Designing a minibinder for Rhodothermus heat shock protein Hsp20

Target, Hsp20: MADRIYFPGFTTLQREMNRLFDEFLRGAEATTEAPATWTPRADLSETAEAYLIRMDLPGVAKESLDIQFNEGVLTVSGERPAEYEGDQETVRHVERPHGRFFRSFTLPQTIDPAGIKAEMREGVLTIRIPKLAAHQPRKITVE

Starting binder: SFFDELRRSYIEGRYSLFQIFLIYAQLAGRSMSRRLFRRMRRRLDAIDRFVRADDSVRDWLIDFFREKFFQ

Predicted structure:
Amino acid sequence: MADRIYFPGFTTLQREMNRLFDEFLRGAEATTEAPATWTPRADLSETAEAYLIRMDLPGVAKESLDIQFNEGVLTVSGERPAEYEGDQETVRHVERPHGRFFRSFTLPQTIDPAGIKAEMREGVLTIRIPKLAAHQPRKITVE
Amino acid sequence: SFFDELRRSYIEGRYSLFQIFLIYAQLAGRSMSRRLFRRMRRRLDAIDRFVRADDSVRDWLIDFFREKFFQ
């Protein structure tokens, strides 16, 4: 109910789109909590049978990962803790991002969600997203 | 081109407006929190439903995102 949008005309739609995009930019910058949410780097690639995502998540435990697929969008979230030893370690410089992360990928309708598999190895998360069998070449057997 | 295929995919209903937004955001190197993701999905899905029957407005929406993310 609160998110219902009314557009009496095109000019109103233009203003709403500008406002929405500005809200997106402000929301991406507006966190007041430190450390800020960070974004892992990732590649998306494709073979004849599948799409592949490789994401750099060093120091992230696989048990903290939350990978979901819903309505064409794959989401990955989790947390990388800052592991400084309390009062025995004085932090002098920080460049490595830590805290919660979230990332999303839009996938075509031609994938098979039931076959999605993920593996973490040496700090790299690999997600394999198979294509539906109907969208792969098949050999026709002659009886 | 890639952008022409993206526009066609939206107009032909293979991608939603929110999915198009995500593709452009990804290409522009932009990320978002889970909370912002859900808010943007909700808002863009509502706009998409409202404009569904007007291909010229929908075409404008694709150009809007292209302009805002890449100029």

All structures and effects on binding described here were computed rather than measured.

1. With the binder mutations S33H, L36F and A46V, predicted binding went down. Loop residue S33 had grazed target F102, while in helix 3, L36 had rested against target F24 and G27, and A46 against target I5. The variant had no reliable placement on the target. All three side chains grew, so crowding was a possible cause. The starting design was kept.

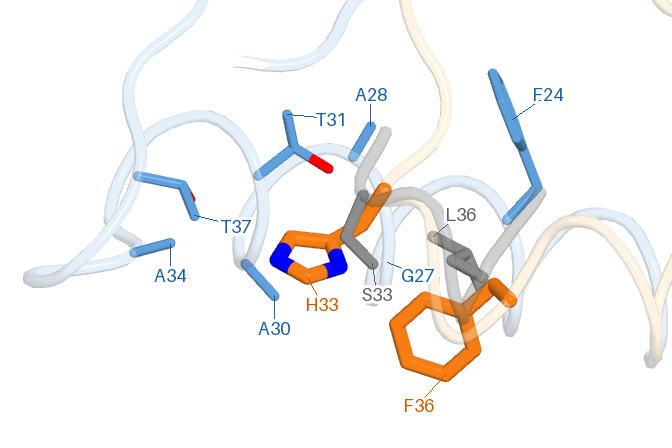
S33H and L36F near target F24, G27 and T37, with old side chains in gray, new ones in orange and target residues in blue. Dashes in these pictures mark polar contacts in a single prediction; only those that persist from model to model count as bonds in the text.

2. F21Y with R39Q did essentially nothing to predicted binding. In binder helix 2, Y21 lay against target F24 as F21 had. In helix 3, Q39 replaced a salt bridge to target E23 with a hydrogen bond, suggesting that the charge was dispensable. Neither mutation was retained.

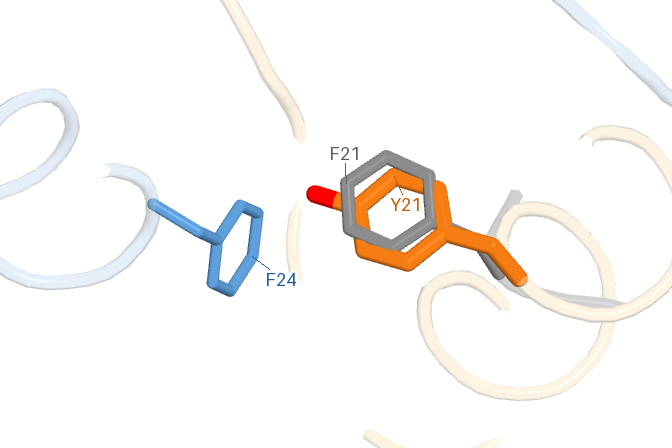
F21Y beside target F24.

3. The prediction for F21Y with L36T was likely no change. Binder Y21 now lay against target F21 instead of target F24. The shorter T36 only brushed target F24, and binder R30 and M32 also lost contact with that ring. The contacts did not explain why these losses cost so little, and the starting design stayed.

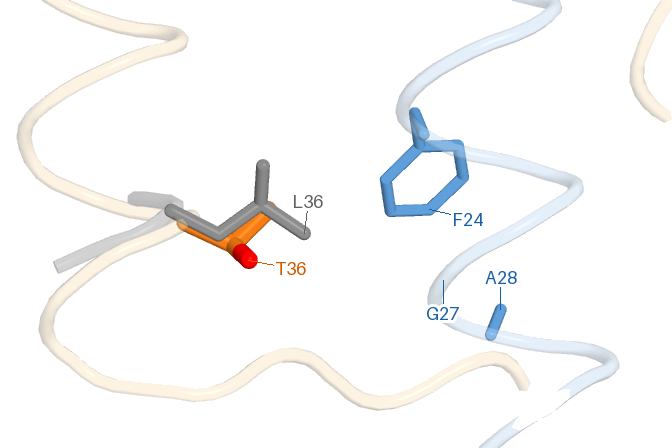
L36T with target F24, G27 and A28.

4. I47L, F50N and F65H gave a binder predicted to be about equivalent to the starting design. In helix 3, L47 kept target M17 and exchanged target F7 for L13, while N50 lost the contact with target F7. In helix 4, H65 moved from target M17 to F21. New contacts may have compensated, including binder V57 against target F7 and a hydrogen bond from binder Q26 to the backbone of target S104. The mutations were not kept.

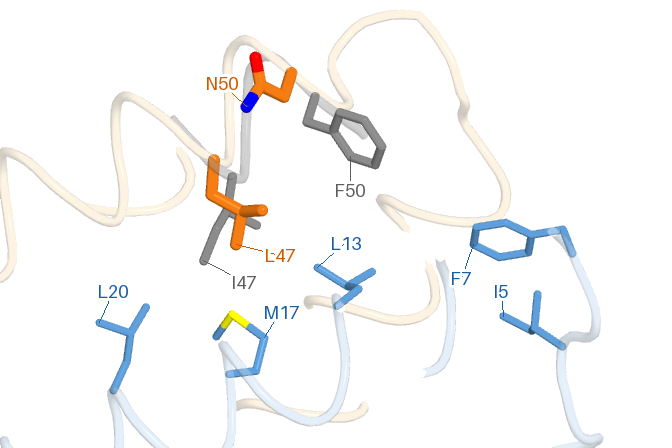
I47L and F50N near target F7, L13 and M17.

5. Predicted binding fell with L36F, F64I and F65L. In binder helix 4, F64 had covered target M17, N18 and F21, and F65 had also touched target M17. No dependable complex emerged. Losing these rings may have mattered, but L36F had now appeared in two poorer variants and was also suspect. The starting design remained.

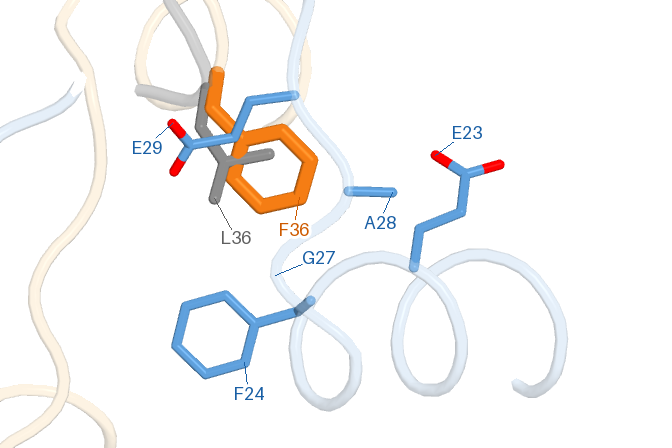
L36F near target F24, G27 and A28.

6. F37L, R39K and R43Y reduced predicted binding. Binder F37 had lain across target strand residues V73, T75, F102 and S104. Binder R39 and R43 had both formed salt bridges to target E23, and R43 another to target E16. The variant's position was uncertain, so the loss could not be assigned among these helix 3 mutations, and all were discarded.

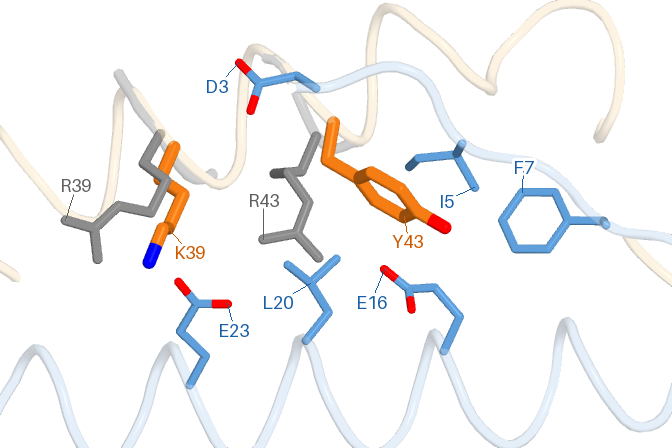
R43Y and R39K near target E16, L20 and E23, with the variant laid onto the earlier design's pose.

7. The prediction for L36Q with R39F was likely better binding. Binder Q36 stayed against target F24 and added a hydrogen bond to its backbone. Binder F39 gave up the salt bridge to target E23 and settled against target L20, while binder F21 and F65 both gained contact with target F21. Covering more of this hydrophobic helix face plausibly outweighed the lost polar contacts, which included the salt bridge from binder R43 to target E23. This became the best design so far.

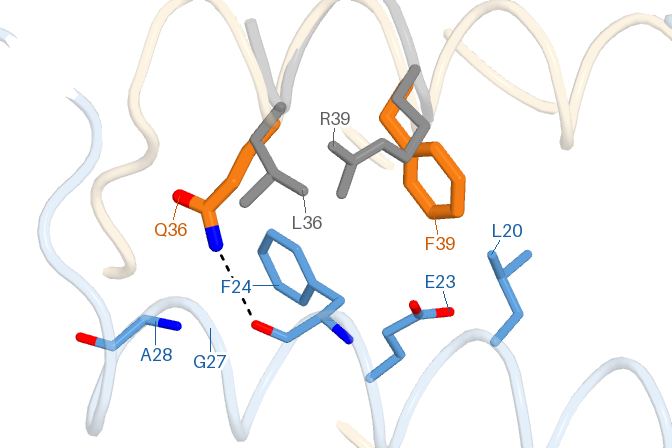
L36Q and R39F with target L20, E23 and F24.

8. R30K, R34Q and D54N made a binder predicted to surpass the best design so far. Loop residue K30 only skimmed the target, and loop position 54 had no stable contact before or after. At the start of helix 3, Q34 stayed against target F102 but lost the arginine's hydrogen bond to target S77. These contacts did not account for the gain. All three mutations were carried forward.

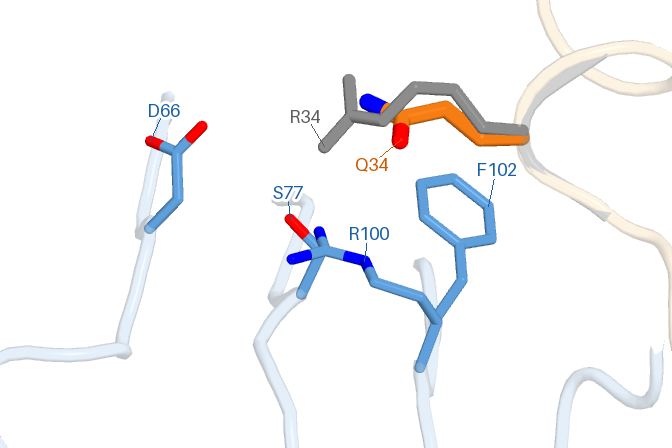
R34Q near target S77, R100 and F102.

9. With K30N and W60T, predicted binding dropped. Binder N30 gained contact with target F24. In helix 4, however, W60 had spanned target F10, L13, Q14 and M17, whereas T60 reached only F10. A small side chain probably could not replace the broad indole surface. The trial 8 design was kept.

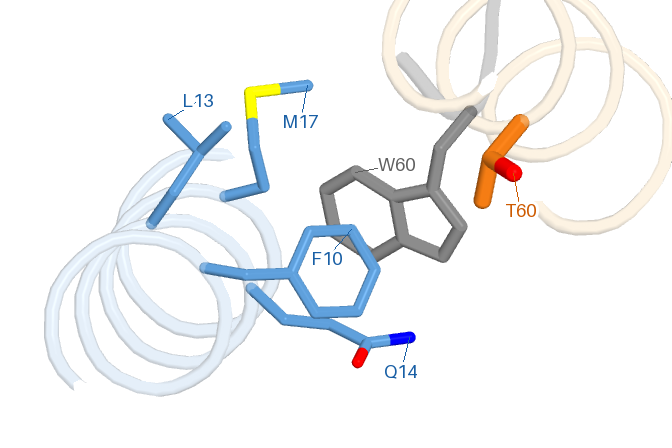
W60T with target F10, L13, Q14 and M17.

10. F21L with W60I weakened predicted binding. Binder F21 had lain against target F21 and F24, but L21 scarcely reached F24. Binder I60, like threonine before it, touched only target F10. Although neither substitution at 60 was tested alone, together they suggested that size mattered there and that hydrophobicity was not enough. Both mutations were dropped.

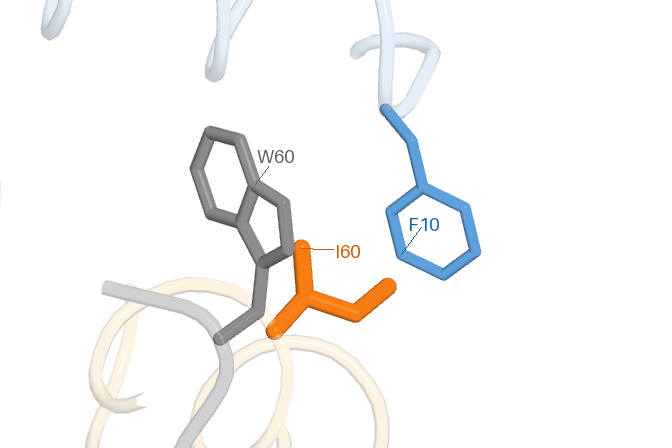
W60I beside target F10, with the old binder laid onto the new pose.

11. The prediction for R14H with F37T was likely much worse binding. The binder shifted, and the backbone hydrogen bond from loop position 14 moved from target Q109 to T106. Binder T37 touched target E71 instead of the strand surface that F37 had covered, and binder Q19 and I23 left target T106. The ring at 37 may have helped fix the binder's position, though R14H could have contributed. The trial 8 design stood.

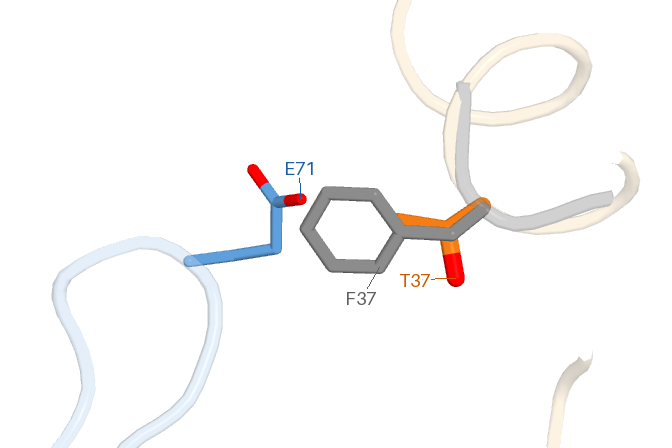
F37T beside target E71, with the old binder laid onto the new pose.

12. Q34N and F64W gave a far poorer predicted binder than the best design so far, with no trustworthy placement. Asparagine may have been too short to reach target F102 as binder Q34 had, or tryptophan too bulky for the site of binder F64 on target M17, N18 and F21. Neither mutation was kept.

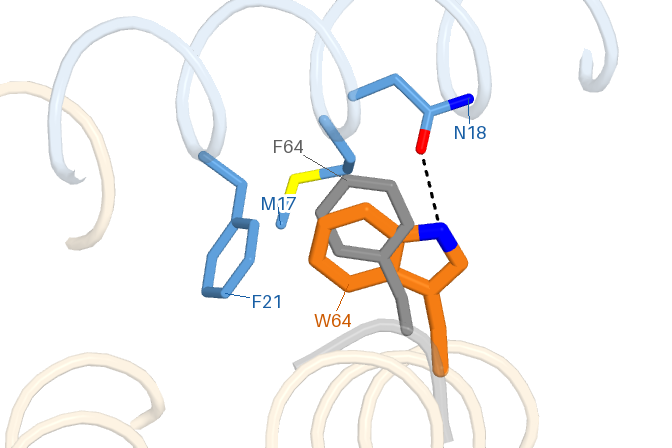
F64W near target M17, N18 and F21.

13. Predicted binding fell sharply with M32L, Q36L and F37E. Binder loop residue L32 kept contact with target F24, and the restored L36 lay against target F24, G27 and A28. Binder E37, however, left the strand surface and hydrogen-bonded to target N70, close to the like charge of target E71. The whole binder shifted, as in trial 11, again suggesting a need for a ring at 37. The variant was discarded.

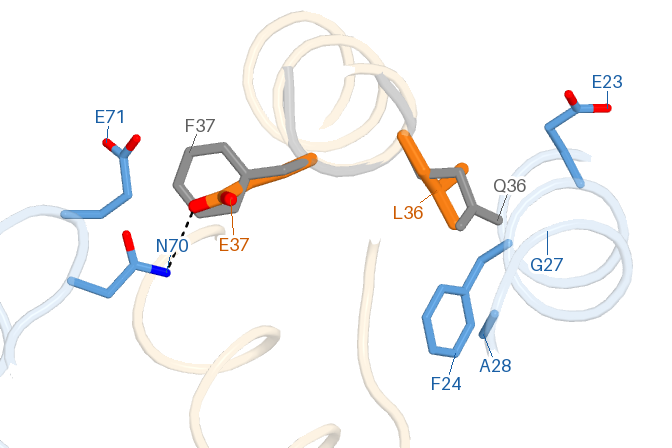
F37E and Q36L near target F24, N70 and E71, with the old binder laid onto the new pose.

14. G13T with S33L greatly reduced predicted binding. Both binder loop residues had made only glancing contacts, G13 with target Q109 and S33 with target T37 and F102. The variant could not be placed with confidence. Glycine may have allowed a necessary backbone turn, or position 33 may have lacked room, which would also fit trial 1. The trial 8 design remained.

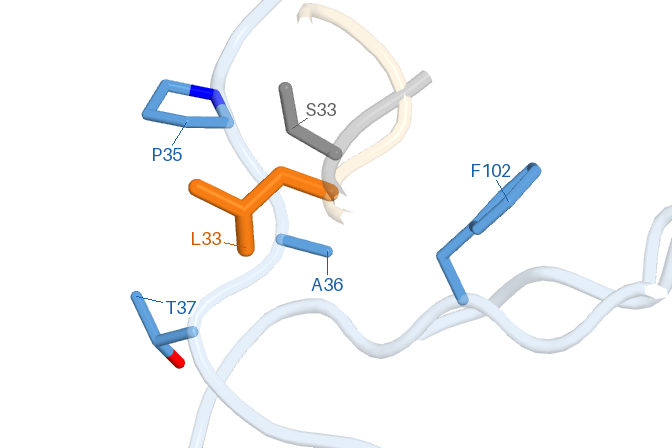
S33L near target P35, T37 and F102.

15. The prediction for F37H with F50R was likely stronger binding. Binder H37 kept a ring against target F102 and hydrogen-bonded to target S104, a combination suited to this partly polar surface. Binder R50 traded contact with target F7 for a salt bridge to target E16. Binder F18 and V51 took up the vacated contacts with target V73 and F7, respectively. Either mutation could have supplied the gain, and the pair became part of the best design so far.

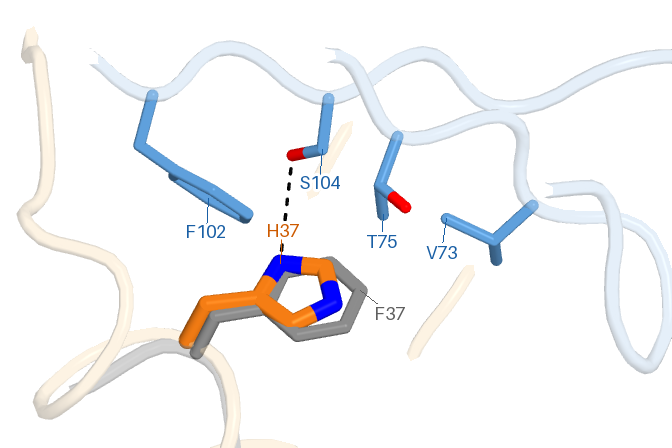
F37H with target V73, T75, F102 and S104.

16. R14E, N54K and F65M made a binder predicted to be better than the best design so far. Binder E14 kept the hydrogen bond to target Q109, which used the binder's backbone rather than its side chain. Binder K54 stayed against target F7 but lost a hydrogen bond that N54 had by then formed to the backbone of target Y6. Binder M65 remained on target F21, which binder M40 now also reached. The contacts offered no clear reason for the improvement. All three mutations were retained.

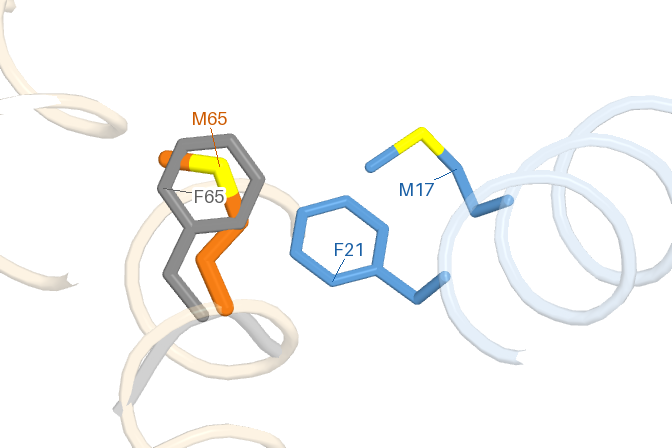
F65M near target M17 and F21.

17. With Q34E and R43E, predicted binding went down steeply, and no reliable complex was found. Binder Q34 had rested on target F102, and binder R43 on target L20. Both mutations added negative charge to helix 3, and position 43 lay near acidic target E16, making repulsion a possible cause. The trial 16 design was kept.

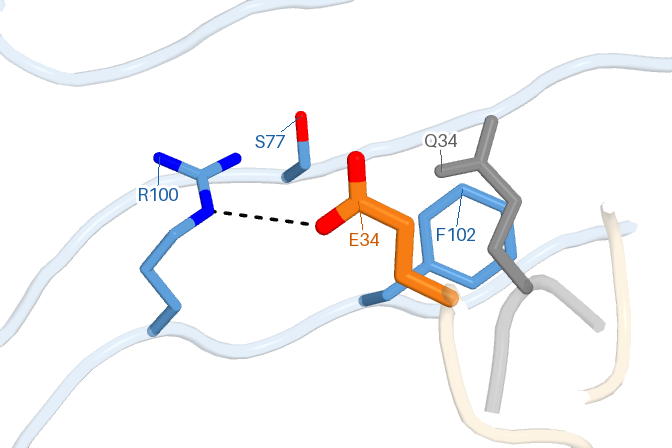
Q34E near target S77, R100 and F102.

18. Q34E with K54N left predicted binding essentially unchanged. Binder E34 kept contact with target F102 and added a salt bridge to target R100, while binder N54 still touched target F7. Binder R43 came near the like charge of target R19, perhaps offsetting the new bridge. The tolerance of E34 here pointed toward R43E as the main problem in trial 17. The trial 16 design stayed.

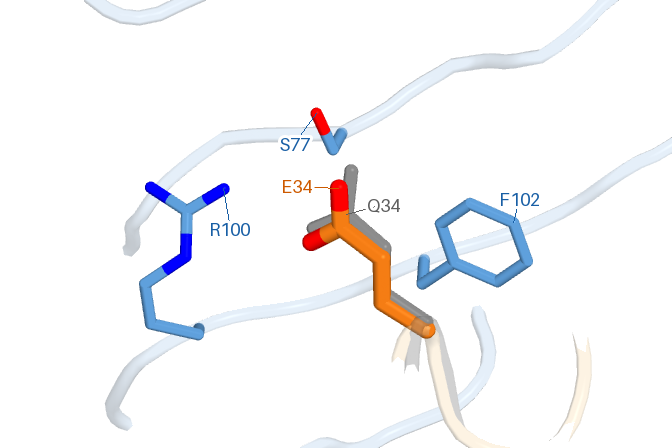
Q34E with target R100, F102 and S77.

19. The prediction for Y15R with R43E was likely worse binding. Binder loop residue Y15 had lain against target T106 and P108, whereas R15 found no lasting partner. Binder E43 still touched target L20 but sat close to target E16, supporting the idea of repulsion, and binder M40 and L44 lost contact with target L20. Both mutations may have contributed, and neither was kept.

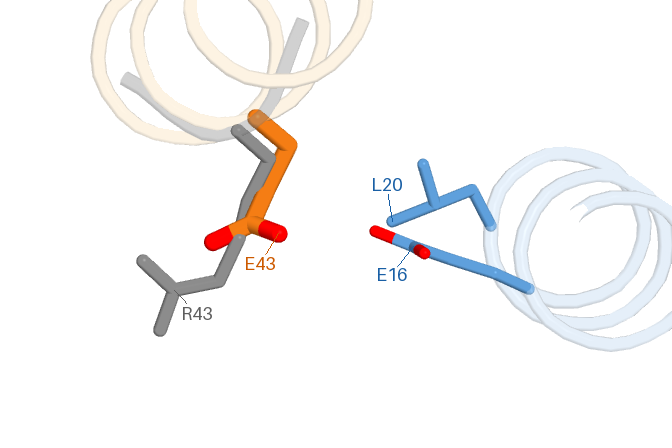
R43E near target E16 and L20.

The best design overall came from trial 16. It carried R14E, R30K, R34Q, L36Q, F37H, R39F, F50R, D54K and F65M, had a confidently modelled interface, and was predicted to bind far better than the starting design.

Final binder: SFFDELRRSYIEGEYSLFQIFLIYAQLAGKSMSQRQHRFMRRRLDAIDRRVRAKDSVRDWLIDFMREKFFQ

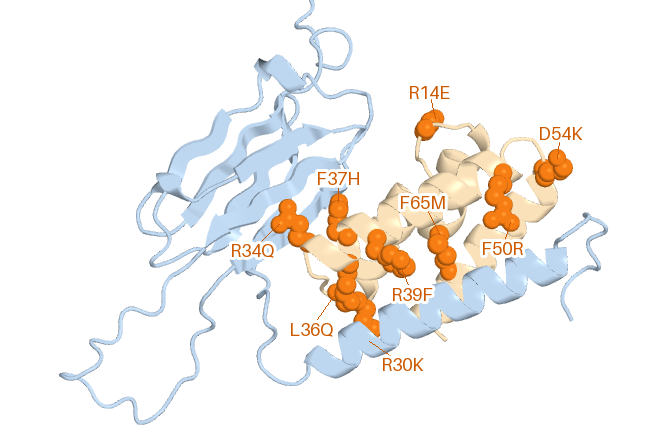
The final complex, with the target in pale blue, the binder in pale orange and side chains that differ from the start as orange spheres.

Because mutations were always tested in groups, the preferences of single positions remained inferences. The predictions favored broad coverage of the target's hydrophobic helix face, from F10 through M17, L20 and F21 to F24. Binder W60 and F64 supplied large rings there, supported by binder F21, F39, M40, L44, M65 and F69. Polar side chains suited the edges of that face, with binder Q36 beside target F24, R50 paired with target E16, and K68 with target N18 and D22.

On the target's strands, the predictions favored a ring at binder position 37, with histidine able both to contact target F102 and to hydrogen-bond to target S104. Binder Y15, F18, L22 and I23 provided aromatic and nonpolar cover around target V73, T106 and P108, and glutamine or glutamate fitted binder position 34.

The predictions disfavored variants that shrank binder W60, replaced F64 or Y15, removed the ring at 37, enlarged G13 or S33, or put phenylalanine at 36. They also disfavored glutamate at binder position 43, where it faced the negative charge of target E16.